# Fitting a minibinder to a Streptomyces DUF5959 protein

How does a small protein grip a surface that mixes a strand's backbone, nonpolar side chains and acidic groups? Each calls for different chemistry, and a DUF5959 family protein from Streptomyces presents all three.

Target sequence: MIDDANTLELFRFADPVQSVIFRVTCDAPMVTGEERYYAAEIVVESDFINGAVGLHISDADLDEWGH

Starting binder: NRLRQIEKRLSFEDPSGLVARFVIKPPDLSKAEQIARLERLEAFLEAFRDAVRAEIEKREREGDERGARFFRKIFEGVSVLLELLRMIIRLVKN

Here is the predicted structure of the unmutated complex.
């Protein structure tokens, strides 16, 4: 499904009742200079609070994650 | 006490411009049990942030400034989430 292919989960830190997830949206990157930037979120999931904070990450950042 | 309504949405903007947003659905539990759940989540996020700090320090020792910068972005984001969570805990305790 295209929606699943548009979002990349880079990591998940979890226990049985709660999780922290880092997700990157891979479509529609913003280009500034010679670098592309992607919208990303740190997402918290639990049965009490669900939340997120938005970030922007670059191609260089994604390359560092791969190492 | 208003945090015990059906569903609440809160947001917080850090001085750096990062915005955290929470949707809060208080469970049907006592106040003390709700606080315990929130404090468990706080400790969990603190443990995650400690792991991110350790990665920053590792990348700095390796001279990998780009990697350190990437993990600093994550550290800053989690710090904003923690600040909002701590505000919520204070509200529930009052």
């Amino acid at each position: 499904m295209i929606d699943d292919a548009n979002t990349l989960e880079l990591f998940r830190f979890a226990d049985p009742v709660q999780s922290v997830i880092f997700r990157v949206t891979c479509d529609a990157p913003m280009v500034t200079g010679e670098e592309r930037y992607y919208a990303a979120e740190i997402v918290v999931e639990s049965d009490f609070i669900n939340g997120a904070v938005g970030l922007h990450i670059s191609d260089a950042d994604l390359d560092e994650w791969g190492h | 006490n208003r945090l015990r309504q059906i569903e609440k949405r809160l947001s917080f903007e850090d001085p750096s411009g990062l915005v955290a947003r929470f949707v809060i659905k208080p469970p049907d539990l006592s106040k003390a049990e709700q606080i315990a759940r929130l404090e468990r989540l706080e400790a969990f996020l603190e443990a995650f942030r400690d792991a991110v700090r350790a990665e920053i320090e590792k990348r700095e020792r390796e001279g990998d400034e780009r990697g350190a910068r990437f993990f600093r972005k994550i550290f800053e984001g989690v710090s904003v989430l923690l600040e909002l969570l701590r505000m919520i805990i204070r509200l529930v305790k009052n």

The 94-residue binder pairs its second strand with a target strand and lays two helices against the neighboring surface. All structures and binding effects here are computed, not measured. Each design makes one mutation in the parent sequence, the best binder so far.

## Design 1

How should glutamate in place of binder Arg21 rank against the parent sequence?

Prediction: Level with it. Either residue hydrogen-bonds to target Ala52 through the backbone, which probably explains why reversing the charge matters little.

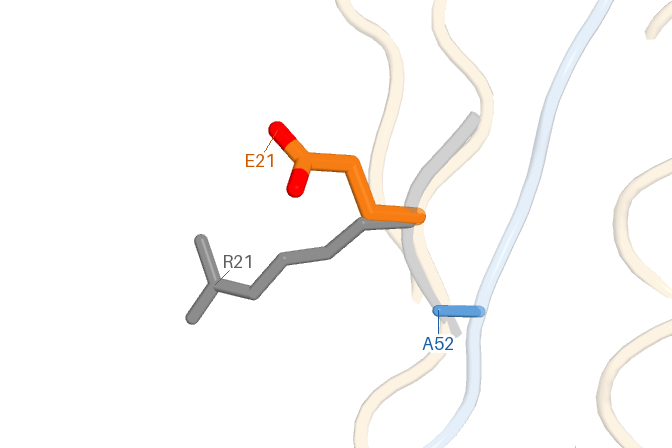
Glutamate in place of Arg21 near target Ala52, with the old side chain gray, the new one orange and the target's residues blue. Only one of the repeated predictions is pictured each time, with dashes for its possible hydrogen bonds; a bond that most other predictions lack is treated as absent in the text.

## Design 2

Does leucine in place of binder Phe70 sacrifice binding strength?

Prediction: No, strength is preserved. On the second helix, leucine keeps the ring's contacts with target Asp61 and Trp65 but loses target Phe22. Binder Ile74 now reaches Phe22 and Trp65, perhaps compensating.

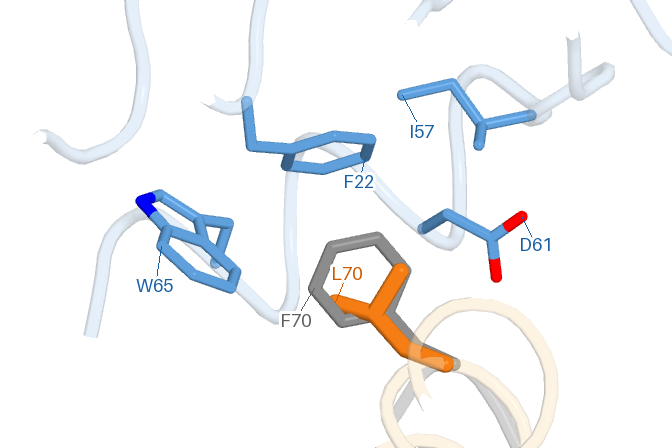
Leucine in place of Phe70, with target Phe22, Asp61 and Trp65.

## Design 3

What does phenylalanine in place of binder Leu45 do to the strength of the complex?

Prediction: It weakens it. This first-helix position keeps target Val44 and adds Val20, but neighboring binder Phe44 loses target Asp15. The larger ring may disturb the surrounding packing.

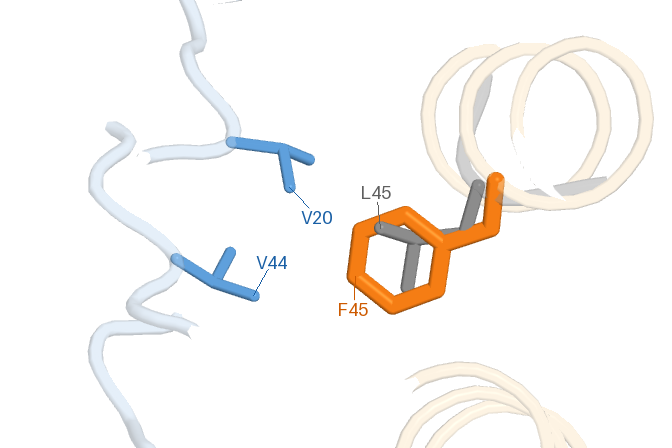
Phenylalanine in place of Leu45, with target Val20 and Val44.

## Design 4

Where does lysine in place of binder Leu81 rank against the parent sequence?

Prediction: Far below it. Leucine, on the second helix, rests against target Ile42, Ala52 and Val53. With lysine, the binder cannot be placed reliably, plausibly because burying a charge among nonpolar groups is costly.

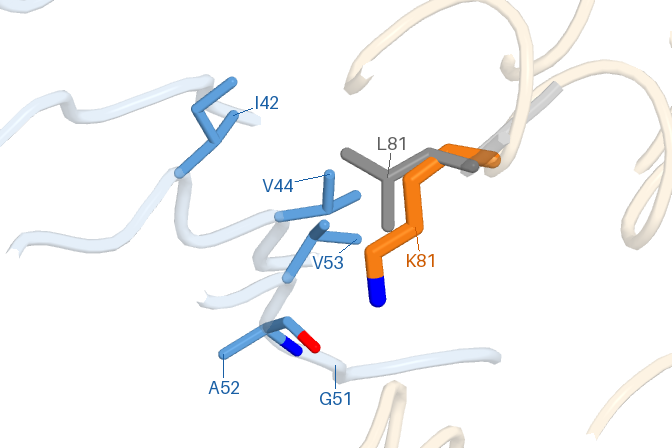
Lysine in place of Leu81, with target Ile42, Ala52 and Val53.

## Design 5

Does valine in place of binder Leu81 cost binding strength?

Prediction: Yes, strength is sacrificed. Valine retains target Val53 but loses Ile42 and Ala52, and binder Leu18 and Leu45 also lose contacts. Being nonpolar seems insufficient without leucine's reach.

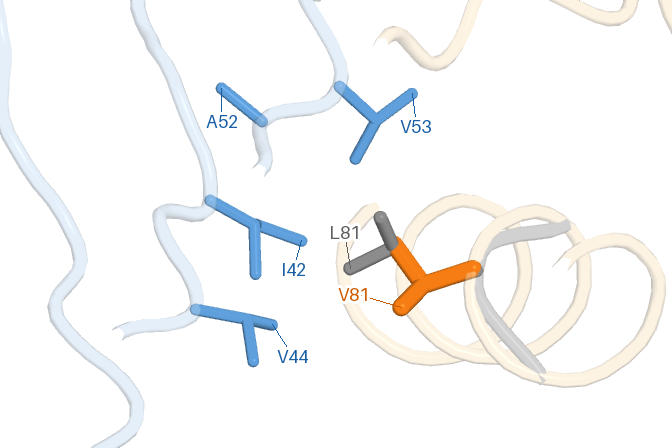
Valine in place of Leu81, with target Ile42, Ala52 and Val53.

## Design 6

What does glutamate in place of binder Ile74 do to the complex?

Prediction: It weakens it. Isoleucine, on the second helix, touches target Phe11, whereas glutamate lies against target Phe22. An aromatic neighborhood likely offers a carboxylate little in return for the water it sheds.

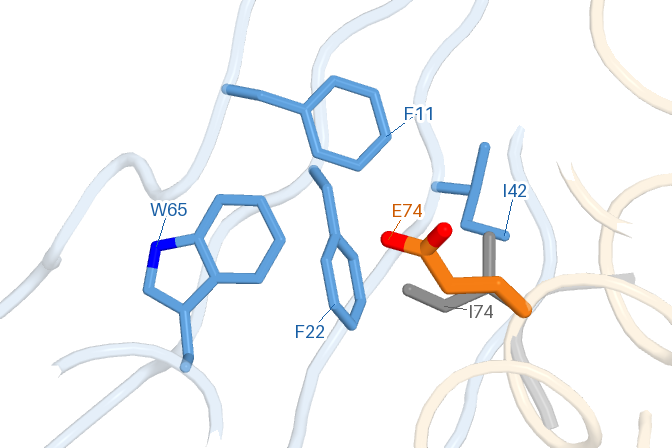
Glutamate in place of Ile74, with target Phe11 and Phe22.

## Design 7

How should asparagine in place of binder Leu41 be ranked?

Prediction: Below the parent sequence. Leucine, on the first helix, meets target Gln18 and Val44. Asparagine hydrogen-bonds to Gln18 and touches Ile49 but gives up Val44. The new bond apparently cannot repay the lost hydrophobic packing.

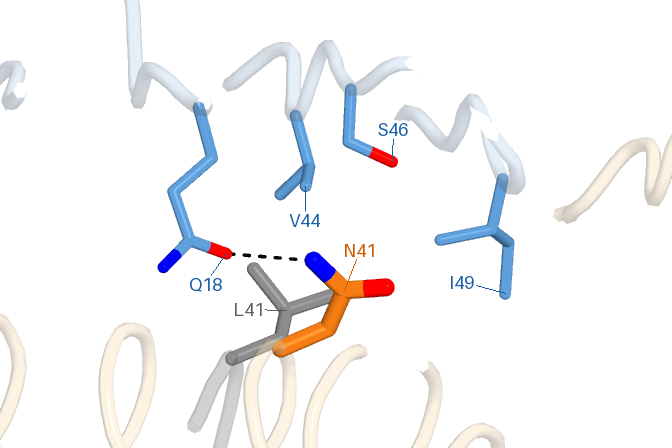
Asparagine in place of Leu41, with target Gln18, Val44 and Ile49.

## Design 8

Does isoleucine in place of binder Leu45 sacrifice binding strength?

Prediction: No, strength holds. Both isomers contact target Val44. Alongside the phenylalanine result, this suggests that a medium aliphatic side chain suits the position, with some freedom in branching.

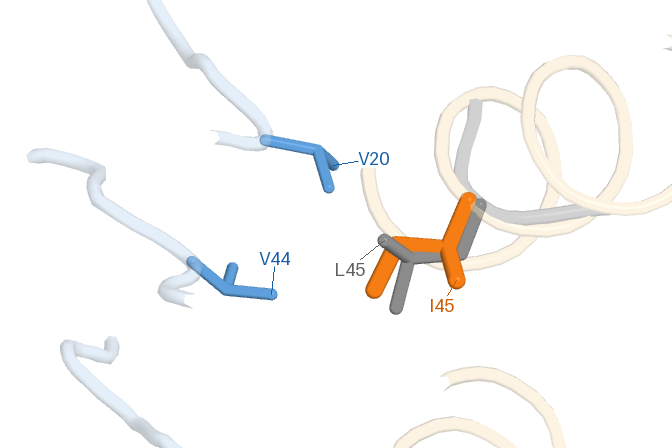
Isoleucine in place of Leu45, with target Val20 and Val44.

## Design 9

What does isoleucine in place of binder Phe48 do to the strength of the complex?

Prediction: It strengthens it. This first-helix position keeps target Phe13 and Val20 while releasing Phe11. Binder Leu45 shifts from target Val44 to Val20, and binder Phe22 picks up target Val44 and Asn50. A smaller side chain may let the surfaces settle together, although Phe22 makes the same gains in designs that do not improve. This becomes the parent sequence.

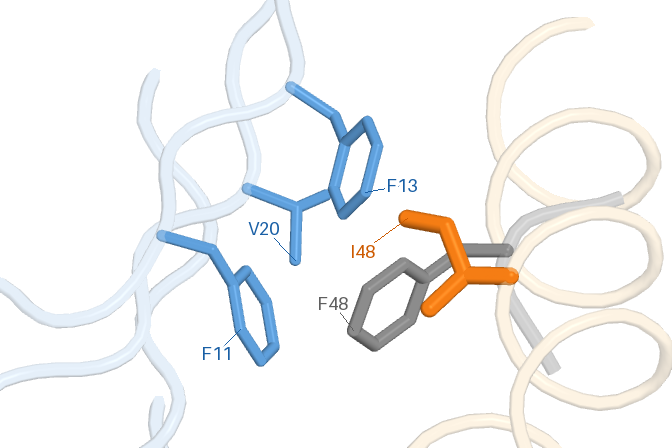
Isoleucine in place of binder Phe48, with target Phe11, Phe13 and Val20.

## Design 10

How should tryptophan in place of binder Phe22 rank against the new parent sequence?

Prediction: Below it. Both rings extend from the pairing strand to target Val44, Ile49, Asn50 and Gly51. The unchanged contacts do not explain the loss, though the larger indole may fit awkwardly.

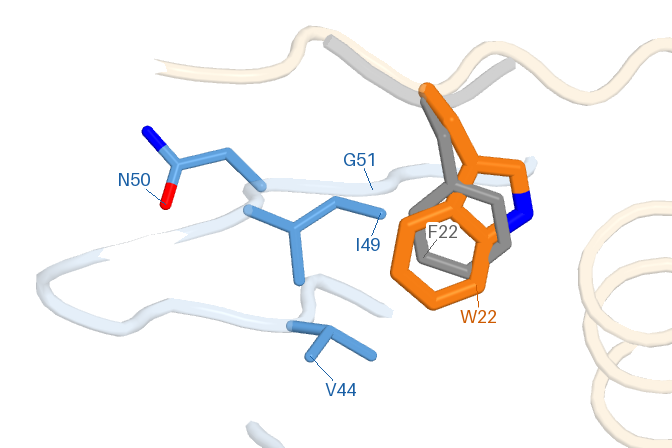
Tryptophan in place of binder Phe22, with target Val44, Ile49, Asn50 and Gly51.

## Design 11

Does tyrosine in place of binder Arg69 cost binding strength?

Prediction: No, strength is preserved. Neither side chain at this second-helix position touches the target consistently, so there is probably little to gain or lose.

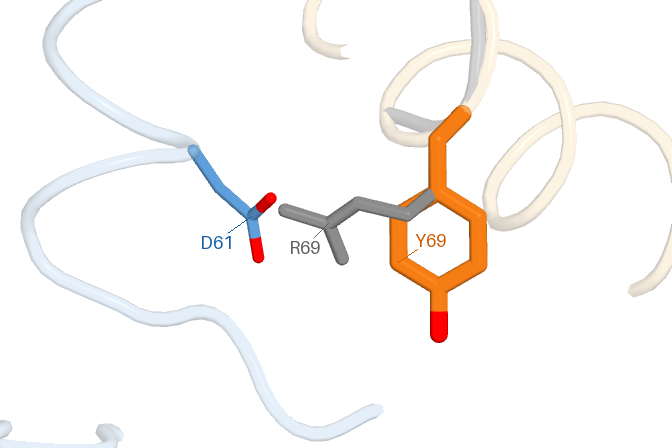
Tyrosine in place of Arg69, with target Asp61.

## Design 12

What does phenylalanine in place of binder Leu81 do to the complex?

Prediction: It weakens it greatly. The ring keeps target Val53 but trades Ile42 and Ala52 for Val44, Ile49 and Gly51. Binder Phe22 loses target Val44, Ile49 and Asn50, suggesting that the two rings compete for space. With lysine and valine, this points to a site selective for both size and nonpolarity.

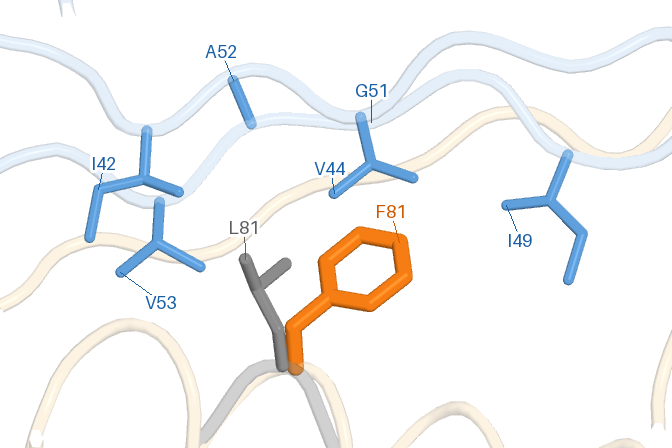
Phenylalanine in place of Leu81, with target Ile42, Val44, Ile49, Gly51, Ala52 and Val53.

## Design 13

Where does tyrosine in place of binder Phe22 rank?

Prediction: Level with the parent sequence. Tyrosine keeps target Val44, Ile49 and Gly51, losing only Asn50. A six-membered ring, with or without a hydroxyl, seems to fit better than tryptophan's fused pair.

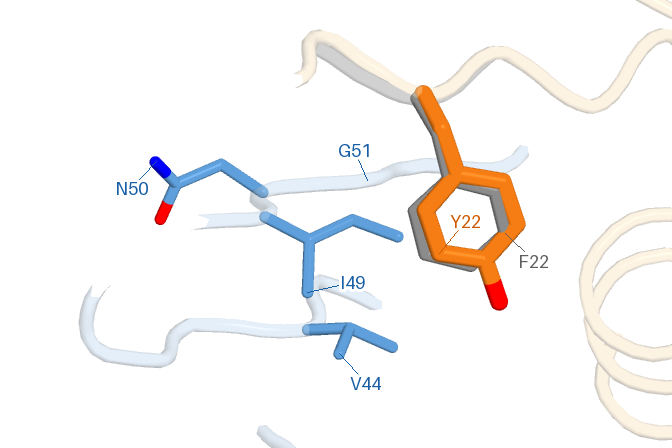
Tyrosine in place of binder Phe22, with target Val44, Ile49, Asn50 and Gly51.

## Design 14

Does tyrosine in place of binder Phe44 sacrifice binding strength?

Prediction: Yes, strength falls. Phenylalanine, on the first helix, nestles against target Phe13, Ala14, Asp15, Gln18 and Val20. Tyrosine hydrogen-bonds to Asp15 but otherwise keeps only Val20, and binder Arg40 loses target Val17. Accommodating the hydroxyl may pull the ring out of its broad contact.

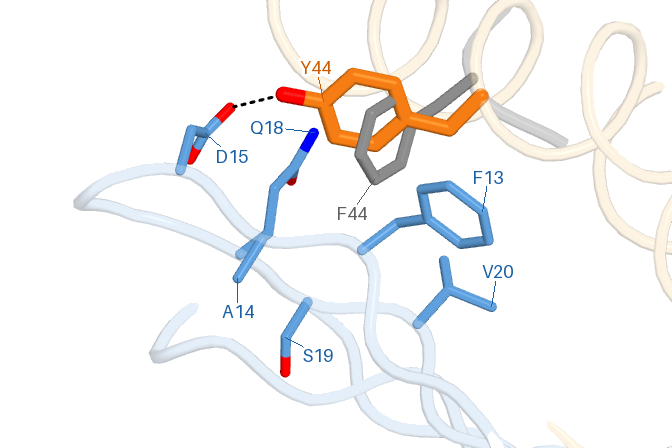
Tyrosine in place of Phe44, with target Phe13, Ala14, Asp15, Gln18 and Val20.

## Design 15

What does proline in place of binder Glu7 do to the strength of the complex?

Prediction: It strengthens it. Neither residue at this loop position makes lasting contact with the target. Elsewhere, binder Pro26, Leu41 and Leu81 gain target Phe48, Ile49 and Val44 respectively, while binder Phe22 loses target Asn50. Proline might stiffen the loop, but the contacts give no direct explanation. This becomes the parent sequence.

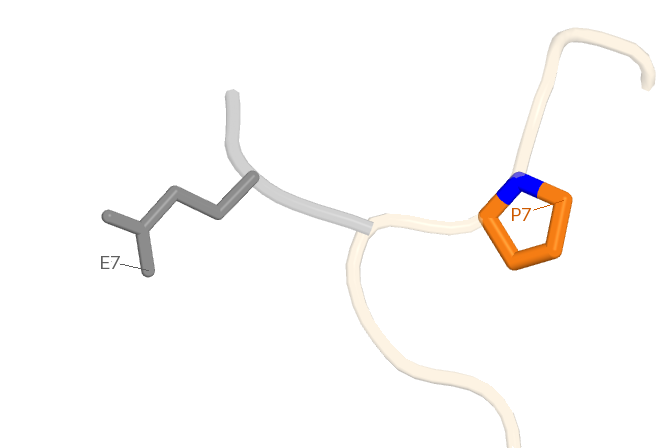
Proline in place of Glu7, with the old binder laid onto the new pose and no target residue close enough to draw.

## Design 16

How should alanine in place of binder Gly77 be ranked?

Prediction: Level with the parent sequence. Glycine, on the second helix, only grazes target Ile42, Val53 and Leu55. Alanine's methyl group settles against Val53, but binder Leu18 loses target Leu55, and the effects may cancel.

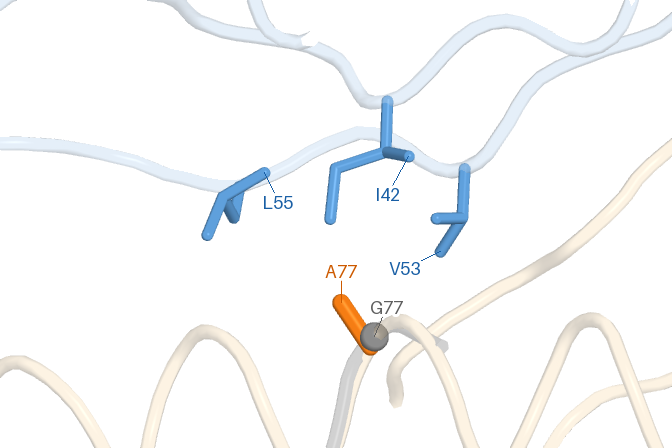
Alanine in place of Gly77, with target Ile42, Val53 and Leu55.

## Design 17

Does glutamate in place of binder Arg21 cost binding strength in the present parent sequence?

Prediction: No, strength is again preserved. The backbone hydrogen bond to target Ala52 persists, and it appears indifferent to which charge the side chain carries.

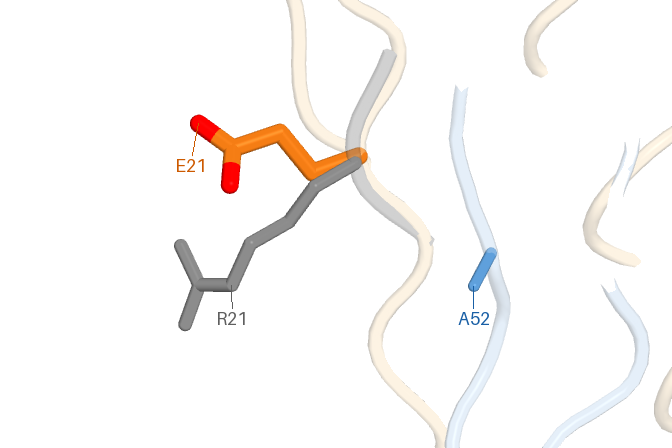
Glutamate in place of Arg21, with target Ala52.

## What does this target want?

The best design is Design 15, carrying isoleucine in place of binder Phe48 and proline in place of binder Glu7. It is predicted to bind more strongly than the starting binder, and its interface is modelled with confidence.

Final binder: NRLRQIPKRLSFEDPSGLVARFVIKPPDLSKAEQIARLERLEAFLEAIRDAVRAEIEKREREGDERGARFFRKIFEGVSVLLELLRMIIRLVKN

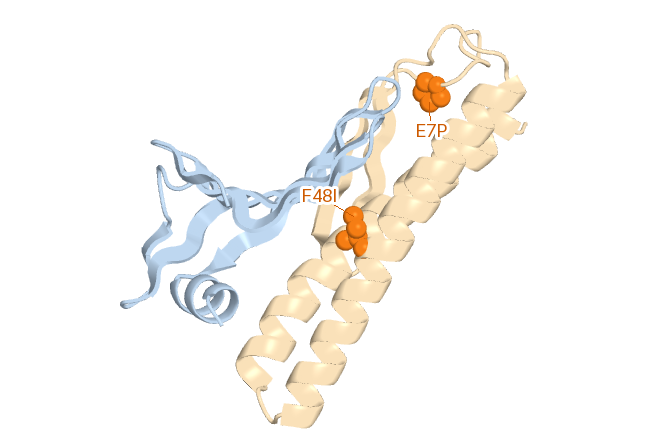
The whole final complex, target pale blue and binder pale orange, with the side chains that differ from the start as orange spheres.

The predictions favor a closely fitted nonpolar core beside a paired strand. Binder residues 21, 23 and 25 form backbone hydrogen bonds with target Ala52, Asn50 and Phe48. Binder Arg37, Arg40, Arg59 and Lys73 form salt bridges with target Asp47, Asp15, Glu64 and Asp61, although no mutation tests these pairs.

In the binder's core, the predictions favor leucine at 81 and 41, phenylalanine at 44, isoleucine at 48 and 74, leucine or isoleucine at 45, and phenylalanine or tyrosine at 22. Proline is favored at 7, while 21, 69, 70 and 77 tolerate the replacements tried. The changes to avoid are a charge at 74 or 81, a shorter side chain at 81, a bulkier one at 45 or 81, tryptophan at 22, and trading packing for a hydrogen bond at 41 or 44.